# Nanobody side chains against a molybdopterin synthase sulfur carrier subunit

The target is the molybdopterin synthase sulfur carrier subunit from an unclassified Chloroflexota bacterium.

Target sequence: MSRVNVRLHGVFSDFAGGARSTTVDASTVGAAIDALARRFPSLRERLRDEHGRLREHIGVFARGEEIQHAGGESQAVADGDTVHIVPAMSGGG

Starting nanobody, numbered sequentially along the chain: EVQLVESGGGLVQAGESLRLSCAASGSSISDDVAGWYRQPPGKQREGVAAIFPDGDTWYAESVKGRFAISKANAKNTVYLQMNSLRPEDTAVYYCKVLKGDVHYWGQGTQVTVSS

Computed backbone of the complex, before any changes:
């Protein structure tokens, strides 16, 4: 279990009471997203579909890498890492 | 609302360097995700690099180790240092800023890398 920073970009901070950053305890990228959604329930359906998959219009970046929607959420995180949540960038993200 | 103007493109030989600038006006971009995209001839636009408000960066695999994104908040400007250029880097390069739910684009600057 690691303490990681989650940074909300663009419109996503509106669904977290205006918070642009929060800290969660998690061992993987997916667990960090789930911890975020528990703290801010308004984000859950905006980040994940009804089957629990990340929505296609969401970009997730951690440790200098874009997290792939298929399989990428199992990537481990370390203490002090930042996970960035971004509305998808058309043409490149 | 923000306006973005790219500069620094041109014709260079393989192995040379170029530095692109993206000057923003209308509002500060210090709290926004900014990035560079490129559209090679006959291909779809693709992401090249991004810089986050906290200074974290992301790079496409094809440019890692050769390109460096940076910004100067005091000048409201984003930069792309492009080293060890290759012919396949030839493209129109676009600056982009995400502010709120709006993606703002510059007009593009041409980079051509010959043999």
């Amino acid at each position: 279990m690691s303490r990681v920073n989650v940074r909300l970009h663009g419109v996503f901070s509106d669904f977290a009471g205006g918070a642009r950053s929060t800290t969660v305890d998690a061992s993987t990228v997916g667990a960090a997203i789930d911890a975020l959604a528990r703290r801010f329930p308004s984000l859950r359906e905006r980040l994940r579909d009804e089957h629990g998959r990340l929505r296609e219009h969401i970009g997730v970046f951690a440790r200098g890498e874009e997290i792939q929607h298929a399989g990428g959420e199992s990537q481990a995180v370390a203490d002090g890492d930042t996970v960035h949540i971004v509305p998808a960038m058309s043409g490149g993200g | 609302e923000v306006q973005l103007v790219e500069s620094g493109g041109g014709l260079v030989q393989a192995g040379e360097s170029l530095r692109l600038s993206c000057a923003a006006s209308g509002s500060s971009i210090s709290d926004d995700v900014a990035g560079w995209y490129r559209q090679p001839p006959g291909k779809q636009r693709e992401g090249v690099a991004a810089i986050f408000p906290d200074g974290d960066t992301w790079y496409a695999e094809s440019v890692k180790g050769r390109f460096a994104i940076s910004k100067a908040n005091a000048k409201n400007t984003v930069y792309l240092q492009m080293n060890s250029l290759r012919p396949e880097d030839t493209a129109v390069y676009y600056c982009k800023v995400l502010k709120g739910d709006v993606h703002y684009w510059g007009q593009g600057t041409q980079v051509t890398v010959s043999s």

All structures and effects described here are computed predictions, and none has been confirmed by experiment.

## The CDRs around target H9 and V11

The first mutant combined F52H in CDR2 with L98Y in CDR3. In the starting design, which served as the reference, F52 lay against the target's H9, F61 and H84, and L98 rested on its P87. Computed binding went down, and the mutant could not be placed on the target with confidence. Histidine is smaller and more polar than phenylalanine and may have suited that cluster of rings less well, although the bulkier tyrosine at 98 could equally have been responsible.

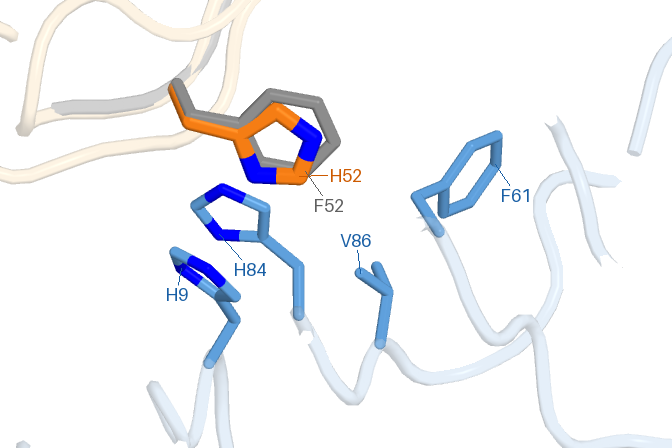
F52H, overlaid on the reference pose near target H9, F61, H84 and V86, with the old side chain in gray, the new one in orange and target residues in blue. Here and below, any dashes link polar atoms that lie close in one sampled model; the discussion ignores those that don't recur across predictions.

The next mutant paired A34L in CDR1 with D101T in CDR3. A34 had no consistent contact with the target, and D101 only grazed target V11. The pair was predicted to be deleterious, with no reliable binding geometry. Such sparse original contacts do little to explain the result.

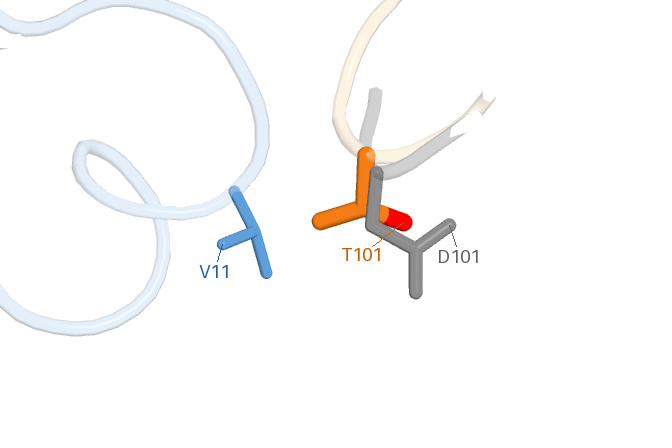
D101T, superimposed on the reference pose beside target V11.

F52L and D101G returned to the phenylalanine on target H9, F61 and H84 and to the aspartate at the edge of target V11. This mutant was a poorer predicted binder, and its position on the target was uncertain. Leucine keeps hydrophobic character but lacks a flat aromatic face, which may matter against a group of rings. Both replacements of F52 came with a second swap, however, so that reading remained tentative.

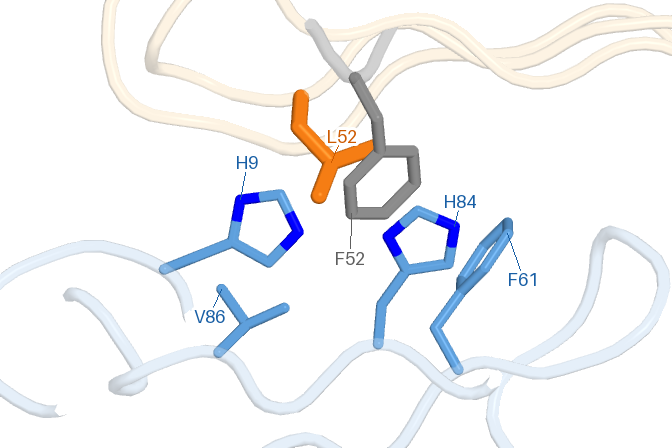
F52L, shown with target H9, F61, H84 and V86.

V33M in CDR1 was tried with T57Q in CDR2. V33 sat against target H9, while T57 just brushed target G64. The mutant came out behind in the prediction and gave no dependable pose. Both swaps traded a compact, branched side chain for a longer, flexible one, but their effects could not be separated.

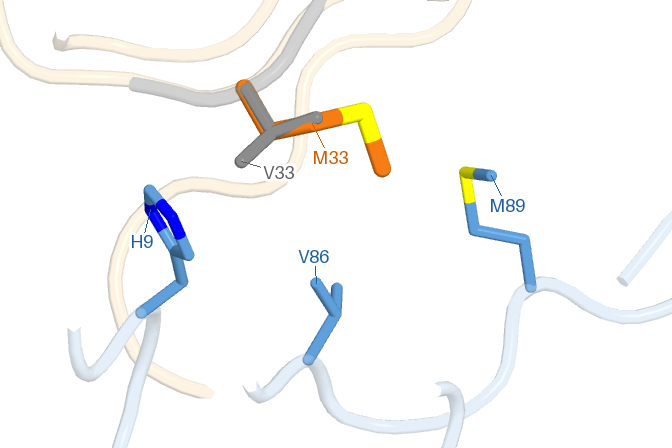
V33M, overlaid on the reference pose near target H9, V86 and M89.

## CDR2 and the surface around target R7 and R20

P53Y was a single swap in CDR2, at a proline whose only partner was target H9. The result was a large predicted gain, and this mutant became the reference. The tyrosine kept the H9 contact, extended across target R7 and R20, and formed a hydrogen bond to the R20 backbone. Next door, binder D54 gained a salt bridge with R7, and in the framework Y37 came into contact with target G93.

An aromatic ring can lie favorably along arginine side chains, and tyrosine adds a hydroxyl able to bond with an exposed backbone. The swap probably worked by reaching a surface that proline was too short to use, with help from the neighboring salt bridge.

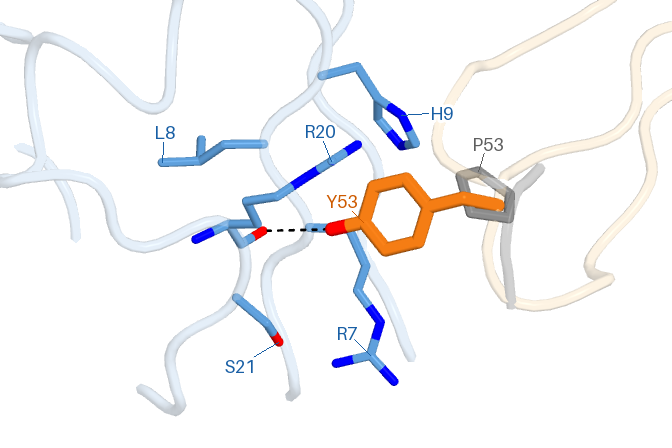
P53Y among target R7, L8, H9, R20 and S21.

T57R and D101K then placed positive charges in CDR2 and CDR3. In the new reference, T57 still scarcely reached target G64, and D101 lay against target V11. Computed binding fell sharply, leaving no trustworthy pose. The added positive charge or the length of the side chains may have been unfavorable, but the original contacts pointed to no specific cause.

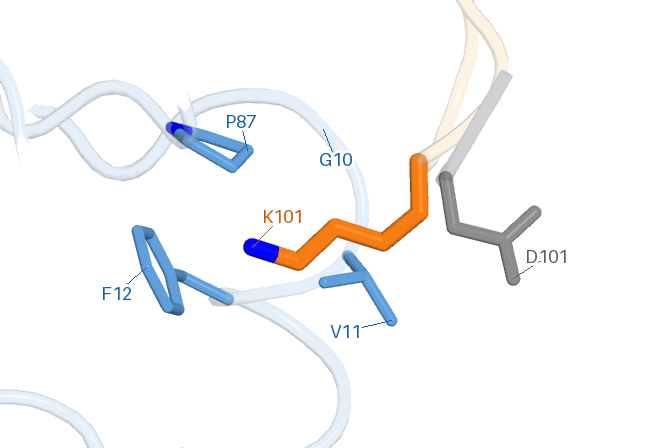
D101K, superimposed on the reference pose near target G10, V11, F12 and P87.

D31N in CDR1 and D54S in CDR2 replaced aspartates with neutral polar residues. D31 lay against target R20 and paired with its charge, while D54 made the salt bridge to target R7. The mutant was a much poorer predicted binder and could not be positioned confidently. Asparagine and serine can form hydrogen bonds, but neither offsets the charge of an arginine. Lost charge pairing is a likely explanation, though the share of each swap is unknown.

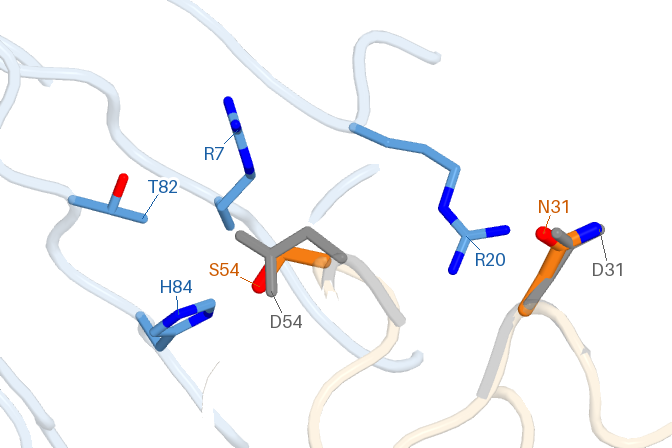
D54S and D31N, overlaid on the reference pose with target R7, R20, T82 and H84.

## CDR1 and CDR3 between the target's helix and tail

D101E and H103L both altered CDR3. D101 touched target V11, and H103 rested on target A88 while hydrogen bonding to the backbone of target P87. Together the swaps were predicted to be beneficial, and both were carried into the reference. E101 maintained the V11 contact, whereas L103 lost the hydrogen bond and only skimmed A88.

The contacts do not account for this gain. Glutamate preserved the negative charge that the earlier swaps at 101 had removed, but neither it nor the leucine was tested alone. A design can evidently give up a hydrogen bond and still improve in the prediction.

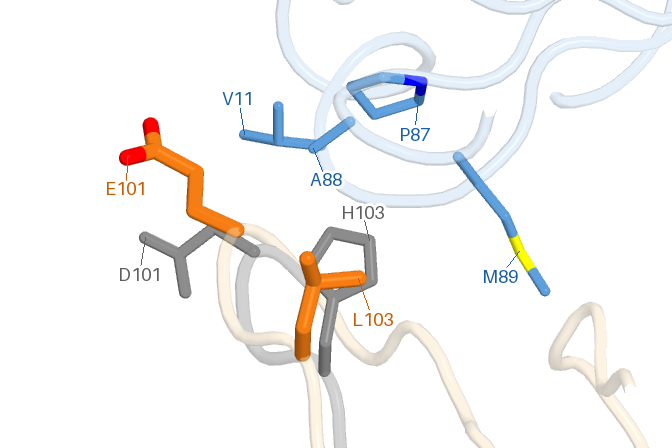
H103L and D101E beside target V11, P87, A88 and M89.

V33Y put a large aromatic residue in CDR1, where the valine now touched target H9 and M89. The outcome was a predicted loss. Y33 reached target V86, M89 and G93 and hydrogen bonded to the backbone of G93, the end of the target's tail. Binder D32 took up contact with H9, and binder D31 gained a backbone hydrogen bond with target R20.

There were costs elsewhere. D31 lost its salt bridge and packing with R20, and binder G100 lost its backbone hydrogen bond with target V11. Accommodating the ring apparently shifted the loops, sacrificing more than the new contacts supplied.

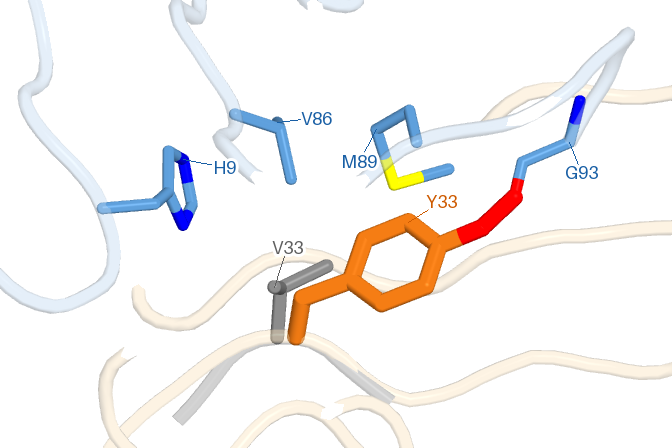
V33Y with target H9, V86, M89 and G93.

G100Y, made on the same reference, added a side chain to the CDR3 glycine that bonded backbone to backbone with target V11. It was predicted to be neutral, and the reference stayed as it was. The tyrosine preserved that bond, lay against V11 and D14 in the target's helix, and hydrogen bonded to D14. Binder V33 also picked up a contact with target V86. Why these additions brought no clear advantage was not apparent from the contacts.

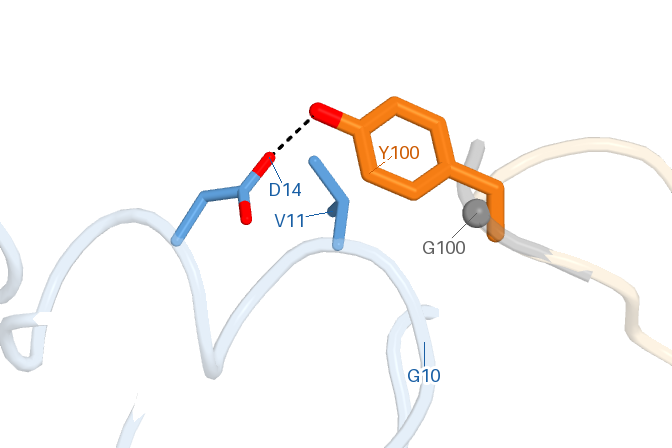
G100Y next to target G10, V11 and D14.

The following mutant combined V33Y and G100Y, replacing both the valine on target H9 and M89 and the glycine bonded to target V11. Computed binding went up, and the double mutant became the reference. Y33 again lay on V86 and M89 and bonded to the G93 backbone, while Y100 again engaged V11 and D14. This time the backbone bond to V11 and the salt bridge between binder D31 and target R20 both survived. D31 also gained a backbone hydrogen bond with R20, binder W58 reached target E66, and binder K96 bonded to the G93 backbone.

One plausible reading is that Y100 steadied CDR3 against the helix, allowing Y33 to engage the tail without disturbing other contacts. Since neither swap had helped alone, the predicted benefit belonged to the combination.

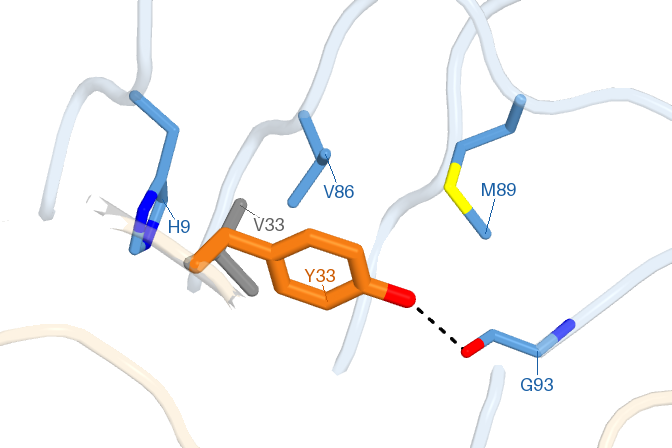
V33Y in the double mutant, shown with target H9, V86, M89 and G93.

## The CDRs along the target's strands, helix and tail

Y53P and Y100G restored the starting residues at those positions. Y53 spanned target R7, H9 and R20, and Y100 covered target V11 and D14. The mutant came out far behind in the prediction, with no well-defined pose. This agreed with the earlier results: it gave up the tyrosine that had brought a large predicted gain and left Y33 without its apparent partner.

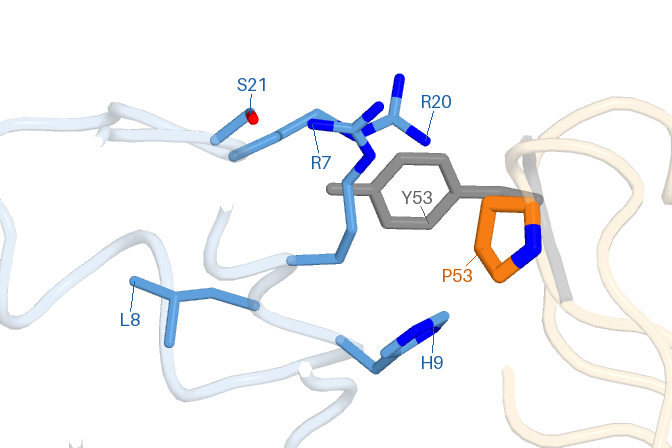
Y53P, superimposed on the reference pose among target R7, L8, H9, R20 and S21.

K96R and L103F enlarged side chains in CDR3. K96 hydrogen bonded to the backbone of target G93, and L103 had only a faint contact with target A88. The prediction showed a large loss. F103 did settle against target P87 and A88, but R96 lost the bond to G93 and merely grazed target M89 and S90. Binder Y33 lost its own bond to G93, binder W58 lost contact with that residue, and the salt bridge from binder D31 to target R20 disappeared.

Arginine keeps lysine's charge but ends in a broad, flat group, which may not fit the arrangement around the tail. The phenylalanine could also have displaced the tail, and its added packing did not compensate.

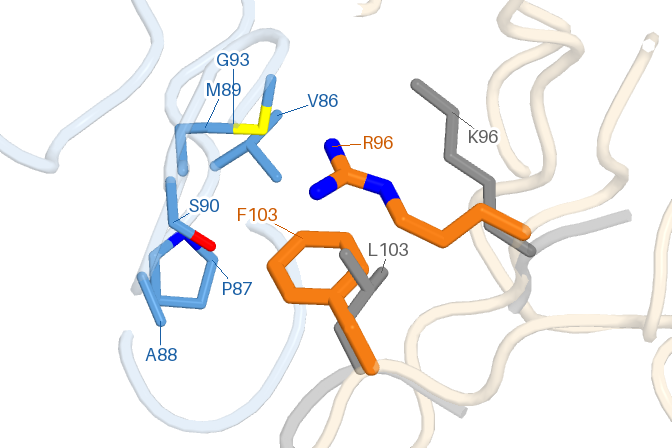
K96R and L103F near target V86, P87, A88, M89, S90 and G93.

K96R was also paired with Y100L, changing the lysine bonded to target G93 and the tyrosine on target V11 and D14. This mutant was predicted to be strongly deleterious, and no confident complex emerged. Leucine could in principle cover V11, but its side chain cannot hydrogen bond to D14. K96R was common to this mutant and the previous one, which casts suspicion on it without isolating its effect.

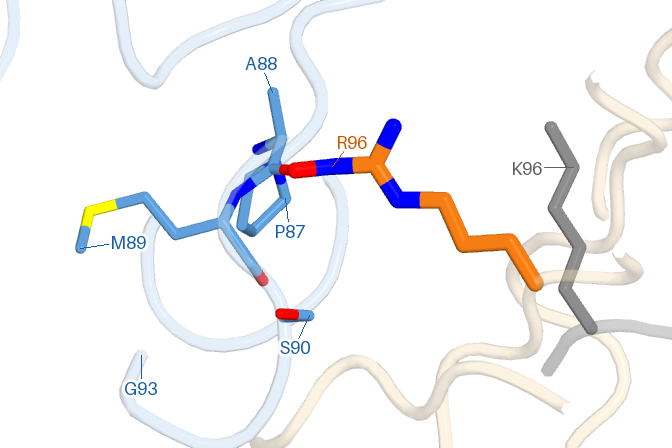
K96R with target P87, A88, M89, S90 and G93.

T57Y and Y100N added a ring in CDR2 and removed one from CDR3. T57 had minimal contact with target G64, whereas Y100 both packed on the target's helix and bonded to it. Computed binding dropped steeply, and the pose was unreliable. Asparagine is polar but offers little surface to V11 and may be too short to reach D14. Crowding at 57 is another possibility.

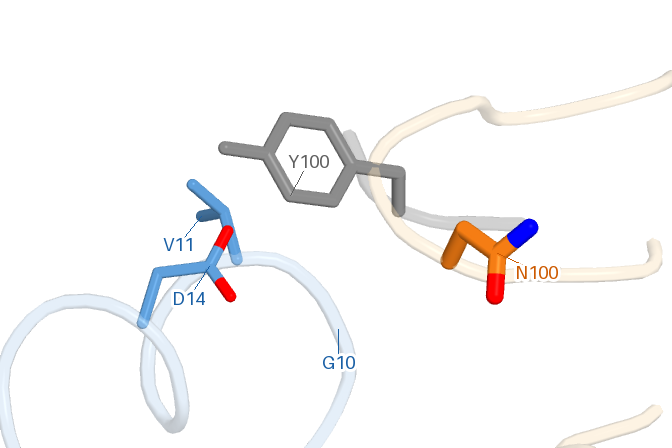
Y100N beside target G10, V11 and D14.

Y33G and L98A trimmed side chains in CDR1 and CDR3. Y33 contacted target V86, M89 and G93, and L98 lay on target H9 and P87. A large predicted loss followed, with no credible placement of the nanobody. Removing so much nonpolar surface probably left the interface poorly filled, and glycine also could not reproduce the tyrosine's bond to the tail.

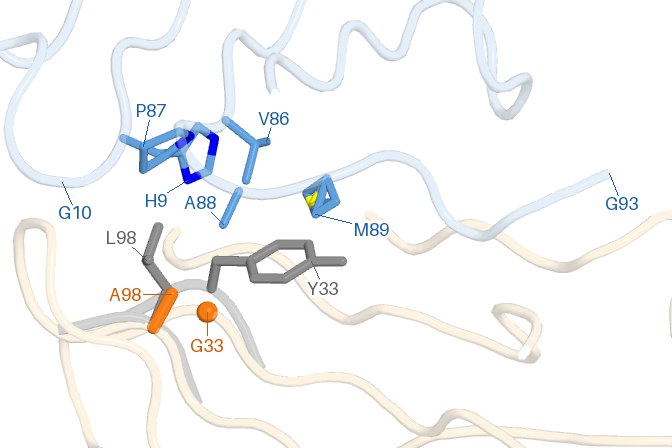
L98A and Y33G with target H9, G10, V86, P87, A88, M89 and G93.

D31T and Y53W changed residues that shared target R20. D31 held it through a salt bridge and a backbone hydrogen bond, while Y53 lay across R7, H9 and R20 and bonded to the R20 backbone. The mutant fell far behind in the prediction and lacked a convincing pose. Threonine has no charge, and tryptophan is wider than tyrosine and has no hydroxyl, so either swap could have loosened the hold on R20.

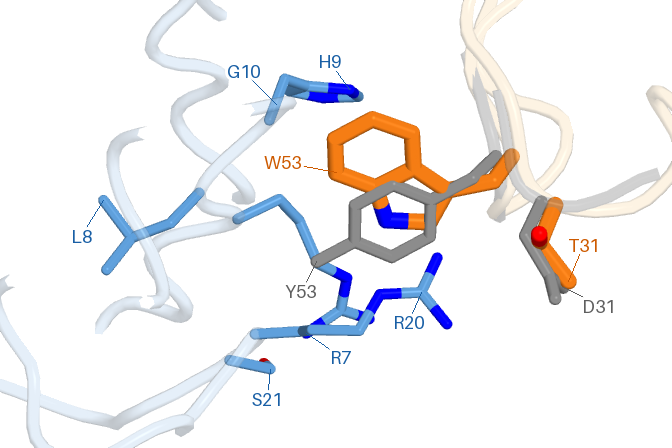
Y53W and D31T, overlaid on the reference pose near target R7, L8, H9, G10, R20 and S21.

Y53N changed only the tyrosine lying on target R7, H9 and R20. It was a far poorer predicted binder, again without a confident pose. Here the loss could be assigned to one position. Hydrogen bonding capacity was evidently not enough, and the site probably needs the reach and flat surface of the ring as well.

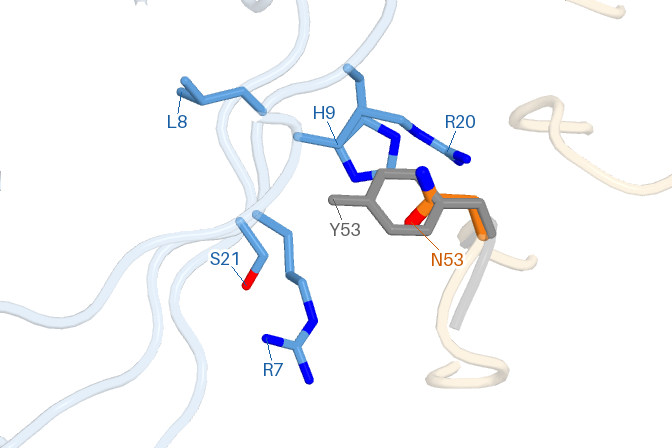
Y53N, superimposed on the reference pose among target R7, L8, H9, R20 and S21.

## The whole interface

The best design was the reference established by the V33Y and G100Y double mutant. It carried V33Y, P53Y, G100Y, D101E and H103L, had a confidently modelled interface, and was a far better predicted binder than the starting nanobody.

Final sequence: EVQLVESGGGLVQAGESLRLSCAASGSSISDDYAGWYRQPPGKQREGVAAIFYDGDTWYAESVKGRFAISKANAKNTVYLQMNSLRPEDTAVYYCKVLKYEVLYWGQGTQVTVSS

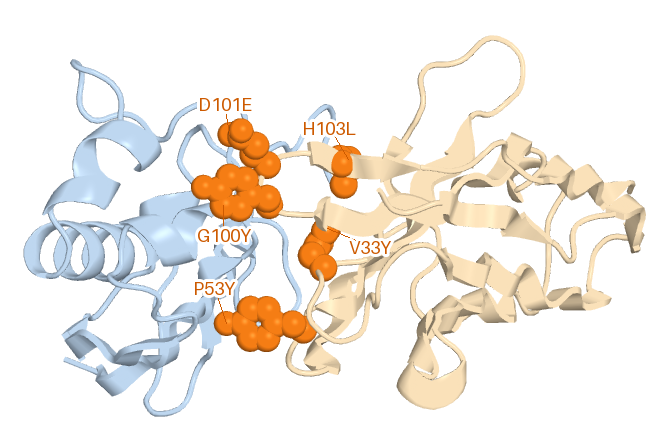
The final complex, with the target in pale blue, the nanobody in pale orange and the side chains that differ from the start as orange spheres.

The predictions favor a binder that covers the target's strands with aromatic side chains and pairs its arginines with acids. The clearest preference is for tyrosine at binder position 53, spanning target R7, H9 and R20. Binder D54 and D31 flank it, pairing with R7 and R20 respectively. F52 covers target H9, F61 and H84, and L98 fills the space by target H9 and P87. Binder D56 on target H84, W58 on F61 and the nearby loop, and K64 paired with E65 also belong to the modelled interface, though they were never varied.

At the target's helix and tail, the predictions favor tyrosines at binder positions 33 and 100 together. Y100 engages target V11 and D14, while Y33 lies on V86 and M89 and joins binder K96 in bonding to the G93 backbone. Glutamate at 101 and leucine at 103 are supported only as a pair.

The predictions argue most directly against proline or asparagine at 53 and against Y33 without Y100. With less certainty, because the swaps came in pairs, they disfavor neutralizing D31 and D54, replacing F52, stripping bulk from 33, 98 or 100, enlarging T57, removing the negative charge at 101, and substituting arginine for K96. Across the interface, new contacts were predicted to help most reliably when the existing hold on the target's arginines, helix and tail was preserved.